# Side-chain edits in a minibinder against a Mucilaginibacter DUF4142 protein

The target was a DUF4142 domain-containing protein from Mucilaginibacter, possibly a single domain of it. The site was a helical surface mixing nonpolar and charged side chains.

Target sequence: MKKVIYFLSGVALFGFASCMNNKPAKNYNQLVDEATSSFIKQGLEAGQTEIKASKIAETNSKNPRVISFAKMMIADHSQAGDELEKIAINNRVRGEDSISTVHQQNISDLTNLSGNKFDKAYMQMMVADHRDAVKLFTEATKNQNEDILKFAKKTLPVLQTHLDSANAVSASLK

Starting binder, 66 residues: DEMSEEEKKLFLMEFLLDSFAKRAKANGLDSEDEQKLNRRRNVRFLKGMSVDDLKEFAPAYMETLA

Computed backbone of the complex, before any changes:
Amino acid sequence: MKKVIYFLSGVALFGFASCMNNKPAKNYNQLVDEATSSFIKQGLEAGQTEIKASKIAETNSKNPRVISFAKMMIADHSQAGDELEKIAINNRVRGEDSISTVHQQNISDLTNLSGNKFDKAYMQMMVADHRDAVKLFTEATKNQNEDILKFAKKTLPVLQTHLDSANAVSASLK
Amino acid sequence: DEMSEEEKKLFLMEFLLDSFAKRAKANGLDSEDEQKLNRRRNVRFLKGMSVDDLKEFAPAYMETLA
């Protein structure tokens, strides 16, 4: 017991010299961490949800504030989605083929509404989704992956404006 | 001292654009190029509104900041 401890201590000192093989970096291009993969998948799914819901709002709403917000959603999330797809490819992450079951149900519920009921439901969905997106992207600014960090820092201020604007449009509805 | 409807719209838009820019900068939008792109996004958004829409939007927006 005591002899093994002494020899292990000595080996540990020389074992550090063995780590000078300088090969730990060879596998990083073949690995993707769970936080990076999870963020990319959630971001792509969320952006597709916002675009799909907002295309419905462009046709189902007659309120100019709601329509203008929907056009902003389509434009901004399409641009962010294109950028995030490039990040996904660079990180060997594959997005899901479809949006989540929860978001699919939310969109289905919107399709059955018209007039002011549609506007209120759509804007409430946009508020809830952007609260979640702000949380997701705030956490992503702490990610050590440079693609994720830079994308999150650039996009988070835009998502804050979306959330503030969604709350404002929602509050302006009677 | 009456402003025309177009002048009222430009005033409300400029007020809102300044507020949007300040909040984006406070949230970490530091690049001048990104600030210009962000302003273009917000101009497109606000241009979709009439002066009457902006009169409804602006007070509601200011309440979200409080």

The site spanned target residues from Pro64 to Gln79 and from Lys154 to Ser172. All structures and binding effects described here came from computational prediction, not from experiments. Each step edited the best binder so far, called the parent, and was compared with it.

## Step 1: Phe20→Val + Phe45→Tyr

Phe20, in binder helix 1, grazed target Ser165, while Phe45, in helix 2, lay against target Ser68, Phe69, Met72 and Ser165, with a backbone hydrogen bond to Ser68. By the model, the variant was far less likely to bind. It could not be placed reliably on the target. The tyrosine hydroxyl may have suited this partly nonpolar patch poorly, or valine may have left a cavity.

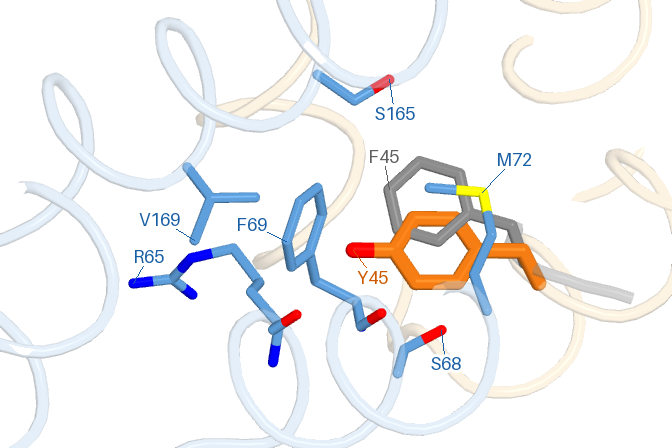
Phe45→Tyr overlaid on the parent's pose near target Ser68, Phe69, Met72 and Ser165, with the old side chain gray, the new one orange and target residues blue. In every panel, a dashed line is a polar contact in that particular model; some don't hold up in repeat predictions, and the text doesn't count them.

## Step 2: Asp53→Ser

Asp53, in binder helix 3, touched target Pro64 and formed a salt bridge with target Arg65. The edit made predicted binding far less likely, and no dependable binding arrangement emerged. Serine is short and uncharged, so loss of the charge pair was a plausible cause.

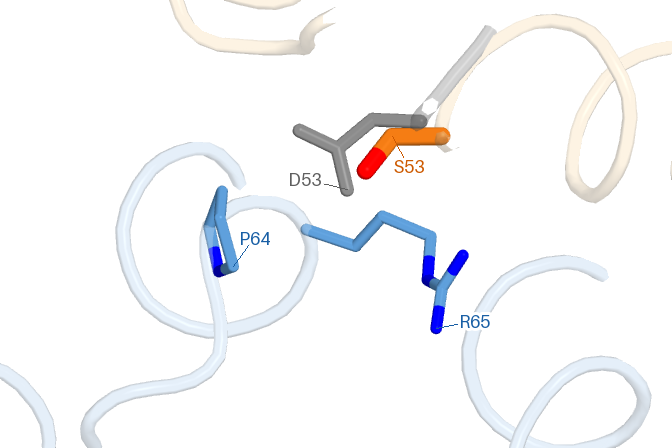
Asp53→Ser beside target Pro64 and Arg65.

## Step 3: Leu65→Arg

Leu65, near the end of binder helix 3, only brushed target Asp164. The model judged the arginine variant far less likely to bind. Although it might have paired with the aspartate, the new side chain made no persistent target contact. A long, charged residue perhaps supported this helix end poorly.

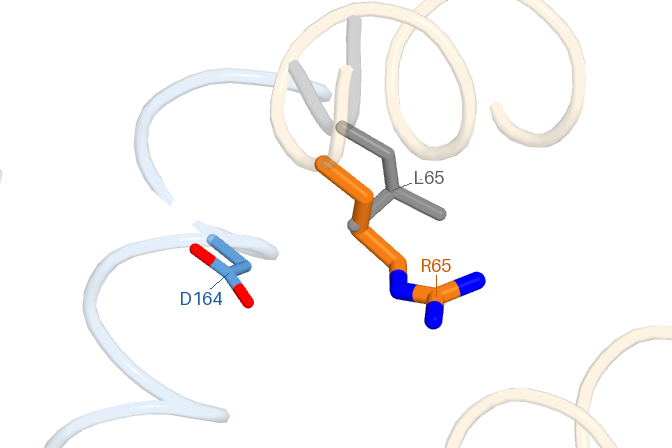
Leu65→Arg near target Asp164.

## Step 4: Phe45→Val + Asp53→Asn

Binder Phe45 covered the patch around target Phe69 and Met72, and binder Asp53 paired with target Arg65. With both replaced, binding was far less likely by the model, and the binder's position became uncertain. Valine offers less surface than an aromatic ring, and asparagine keeps aspartate's shape without its charge; either could have been responsible.

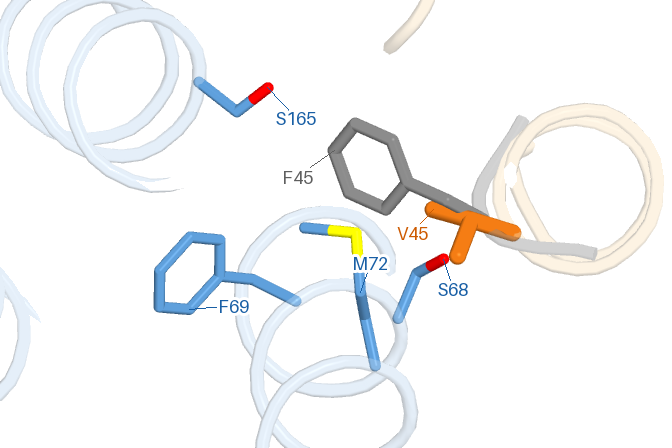
Phe45→Val overlaid on the parent's pose, with target Ser68, Phe69, Met72 and Ser165.

## Step 5: Phe45→Ser

This edit changed only binder Phe45, the ring against target Phe69 and Met72. The variant was predicted to be far less likely to bind and had no well-defined docking position. Serine retains the backbone groups needed for hydrogen bonding, so the missing nonpolar ring was the probable cause.

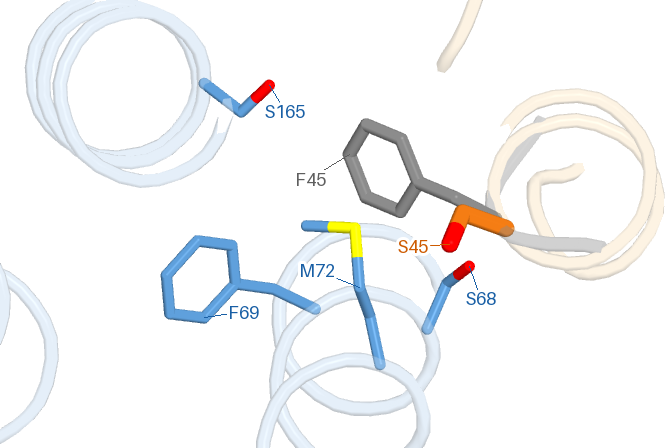
Phe45→Ser overlaid on the parent's pose, with target Ser68, Phe69, Met72 and Ser165.

## Step 6: Leu65→Ile

Binder Leu65, in marginal contact with target Asp164, was exchanged for its isomer. By the model, this variant was far more likely to bind, and it became the parent. Ile65 rested against target Asp164, as binder Thr64 now did too. Branching closer to the backbone may have seated the end of helix 3 more snugly.

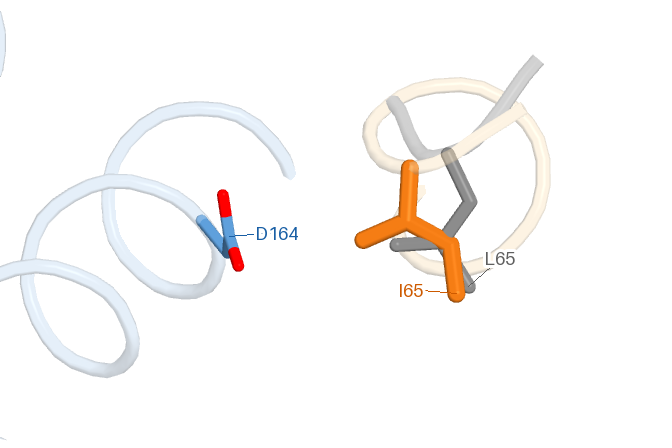
Leu65→Ile beside target Asp164.

## Step 7: Asn38→Met

Asn38, in binder helix 2, skimmed target Val158. The modelled likelihood of binding stayed about the same, and the parent was kept. Methionine reached target Pro157, Val158 and Thr161, and binder Tyr61 gained target Ala168. However, binder Arg23 lost its packing with target Asp164, binder Asn27 left target Pro157, and binder Glu34 lost its salt bridge to target Lys154. Gains and losses apparently cancelled.

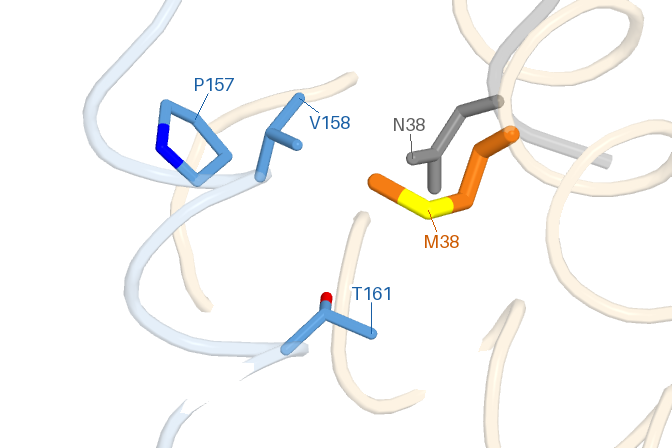
Asn38→Met with target Pro157, Val158 and Thr161.

## Step 8: Asn27→Leu + Glu34→Gln

Asn27, in binder helix 1, touched target Pro157 and Gln160, while binder Glu34, in helix 2, formed a salt bridge with target Lys154. Together the edits made the design more likely to bind, by the model, and both were carried forward. Leu27 kept the same neighbors, whereas Gln34 only grazed the lysine. A nonpolar side chain may have suited the proline ring better, but neither edit was tested alone.

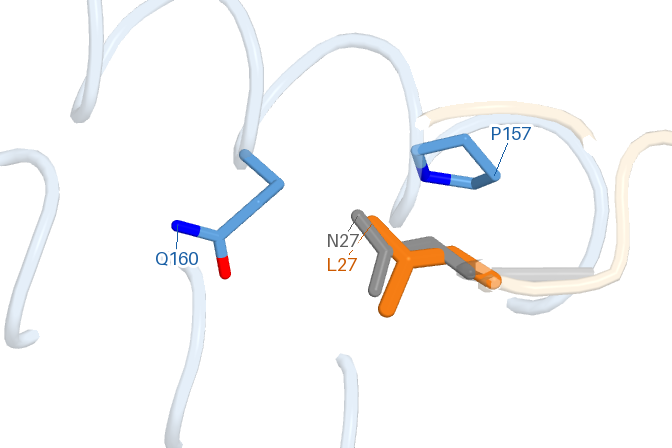
Asn27→Leu with target Pro157 and Gln160.

## Step 9: Phe45→Val + Ala60→Ile

Binder Phe45 lay on the target's Phe69 and Met72 patch, and Ala60, in binder helix 3, sat against target Ala168. Predicted binding became far less likely, with no trustworthy placement of the binder. Losing the ring could have sufficed, as in step 5, although isoleucine may also have crowded the close alanine contact.

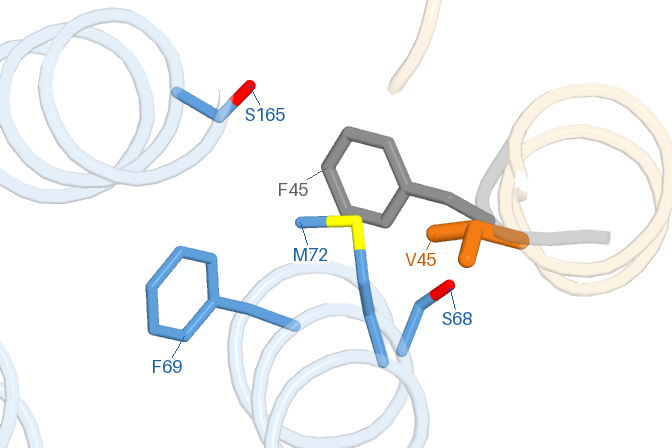
Phe45→Val overlaid on the parent's pose, with target Ser68, Phe69, Met72 and Ser165.

## Step 10: Asn38→Met

Binder Asn38, still just touching target Val158, was replaced in the parent carrying Leu27 and Gln34. The model rated this variant far less likely to bind. Methionine contacted only target Thr161, while binder Phe57 lost target Ser165 and binder Tyr61 lost target Asp164. The contrast with step 7 suggested that room for methionine depended on the surrounding binder residues.

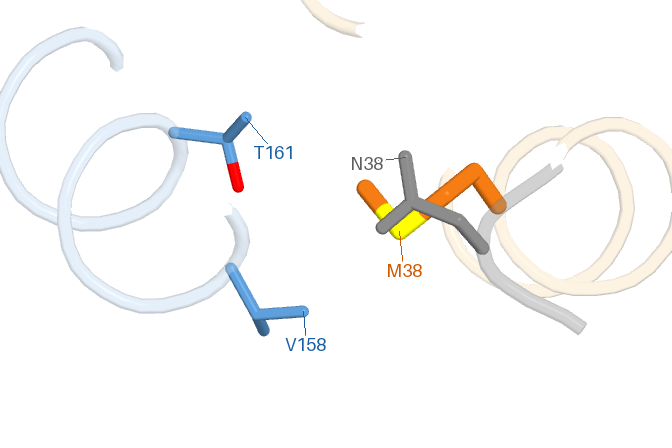
Asn38→Met with target Val158 and Thr161.

## Step 11: Phe57→Tyr

Phe57, in binder helix 3, nestled against target Ser165, Ala168 and Val169. Adding a hydroxyl left the design far less likely to bind, by the model. Tyr57 hydrogen-bonded to Ser165 and retained the other contacts, but binder Thr64 lost target Asp164. The new bond may not have repaid the cost of burying a polar group and nudging the helix.

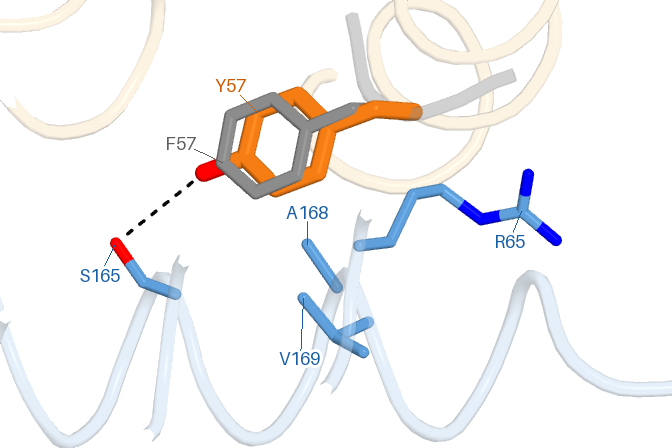
Phe57→Tyr with target Arg65, Ser165, Ala168 and Val169.

## Step 12: Asn38→Thr

Binder Asn38, at the fringe of target Val158, was changed to a short, branched residue. The variant was about as likely to bind by the model, so the parent stayed. Thr38 held no lasting target contact. Binder Leu29 gained target Leu156 and Gln160, and binder Tyr61 gained target Ala168, while binder Leu27 and Arg41 lost packing with target Pro157 and Asp76, respectively. Asparagine's light contact thus seemed dispensable.

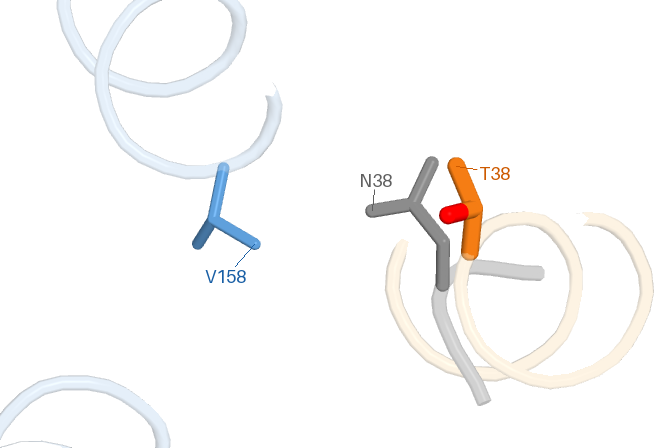
Asn38→Thr near target Val158.

## Step 13: Arg23→Gln + Asp53→Tyr

Arg23, in binder helix 1, formed a salt bridge with target Asp164, as binder Asp53 did with target Arg65. The model found the variant far less likely to bind and could not settle on a complex. Both charge pairs were removed together, so their shares were unclear, though step 2 suggested that losing Asp53 could be enough.

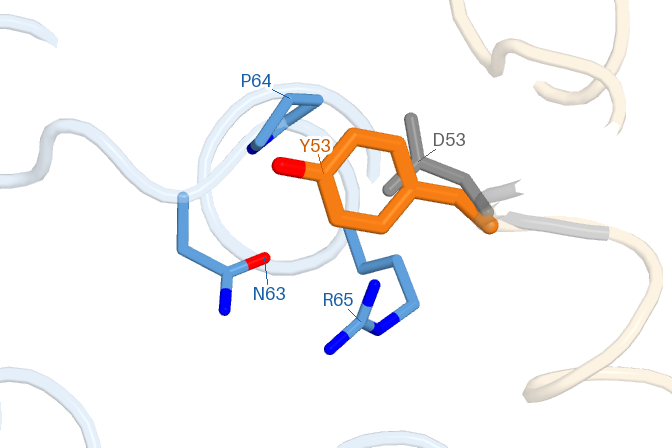
Asp53→Tyr overlaid on the parent's pose, with target Asn63, Pro64 and Arg65.

## Step 14: Leu29→Ala

Leu29, in the binder loop after helix 1, leaned on target Pro157. The predicted chance of binding was essentially unchanged, and the edit was not kept. Alanine still reached the proline, suggesting that this contact needed little bulk.

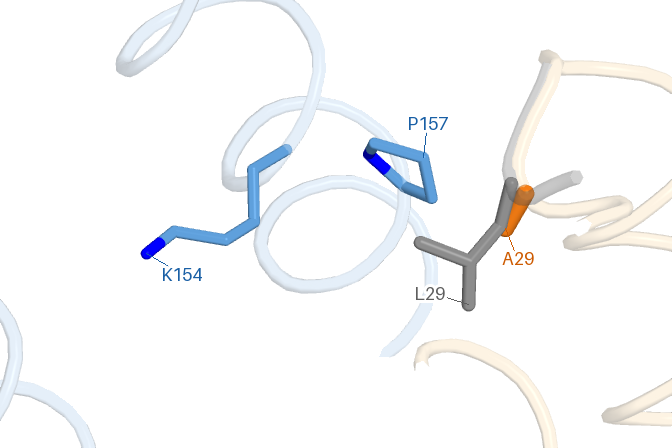
Leu29→Ala with target Lys154 and Pro157.

## Step 15: Arg23→Trp + Ile65→Leu

Binder Arg23 and Ile65 both touched target Asp164, the arginine through a salt bridge. By the model, the pair of edits made binding far less likely. Trp23 lay against target Pro157 and Gln160 and hydrogen-bonded to Asp164, which Leu65 merely brushed. Binder Ala24 and Leu29 gained target Pro157 and Lys153, respectively, while binder Leu27 lost target Gln160. Reversing step 6 could explain the decline, so tryptophan's own effect remained unknown.

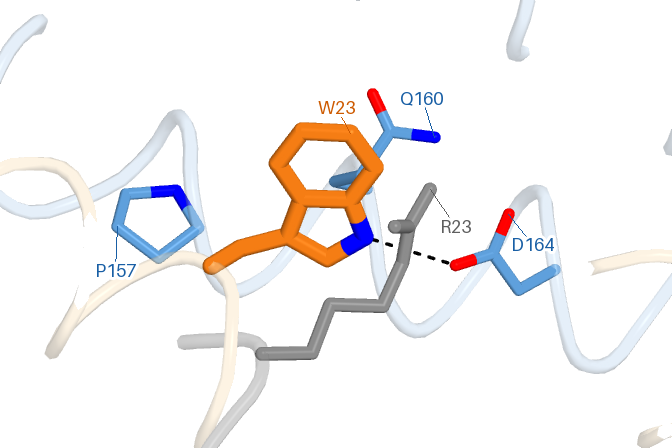
Arg23→Trp with target Pro157, Gln160 and Asp164.

## Step 16: Glu32→Pro

Glu32, near the start of binder helix 2, had no regular contact with the target. The proline variant was more likely to bind, by the model, and became the parent. Pro32 also stayed clear of the target. Binder Leu29 gained target Leu156 and Gln160, binder Tyr61 gained target Ala168, and binder Leu27 lost target Pro157. These shifts also occurred without benefit in step 12, so they did not explain the result. Proline, often well tolerated in a helix's first turn, may have steadied the adjoining loop.

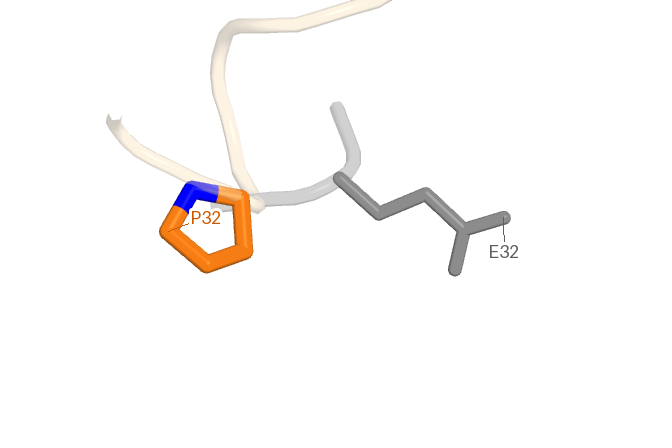
Glu32→Pro, with no target residue close enough to be drawn.

## Final design

The best design carried Asn27→Leu + Glu32→Pro + Glu34→Gln + Leu65→Ile. By the model, it was far more likely to bind than the starting binder, and its interface was predicted with confidence.

Final sequence: DEMSEEEKKLFLMEFLLDSFAKRAKALGLDSPDQQKLNRRRNVRFLKGMSVDDLKEFAPAYMETIA

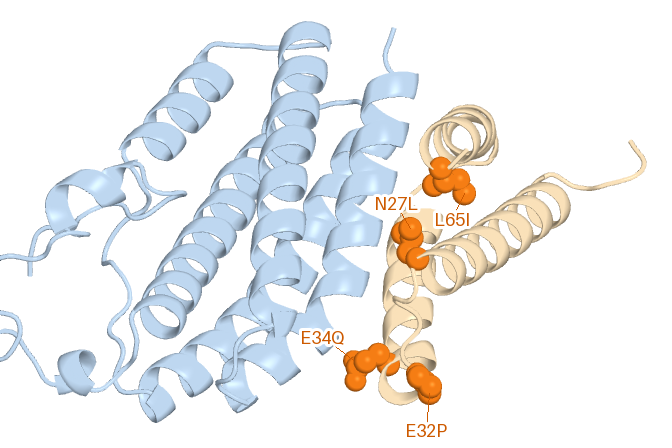
The final complex, with the target pale blue, the binder pale orange and side chains differing from the start as orange spheres.

## What the predictions favored

The predictions favored phenylalanine at binder position 45, against target Phe69 and Met72, and at 57, against target Ala168 and Val169. They also favored aspartate at binder position 53, facing target Arg65, and isoleucine at 65, beside target Asp164. Binder Arg23 and Arg41 kept salt bridges to target Asp164 and Asp76, although neither was tested alone.

At the edge near target Lys154 and Pro157, binder Leu27 with Gln34 was preferred, as was proline at the noncontacting position 32. Binder position 29 tolerated alanine, and 38 tolerated threonine but not reliably methionine. The predictions argued against shrinking binder Phe45, adding a hydroxyl to Phe57, neutralizing Asp53 or placing arginine at position 65. An added contact or hydrogen bond did not by itself make predicted binding more likely.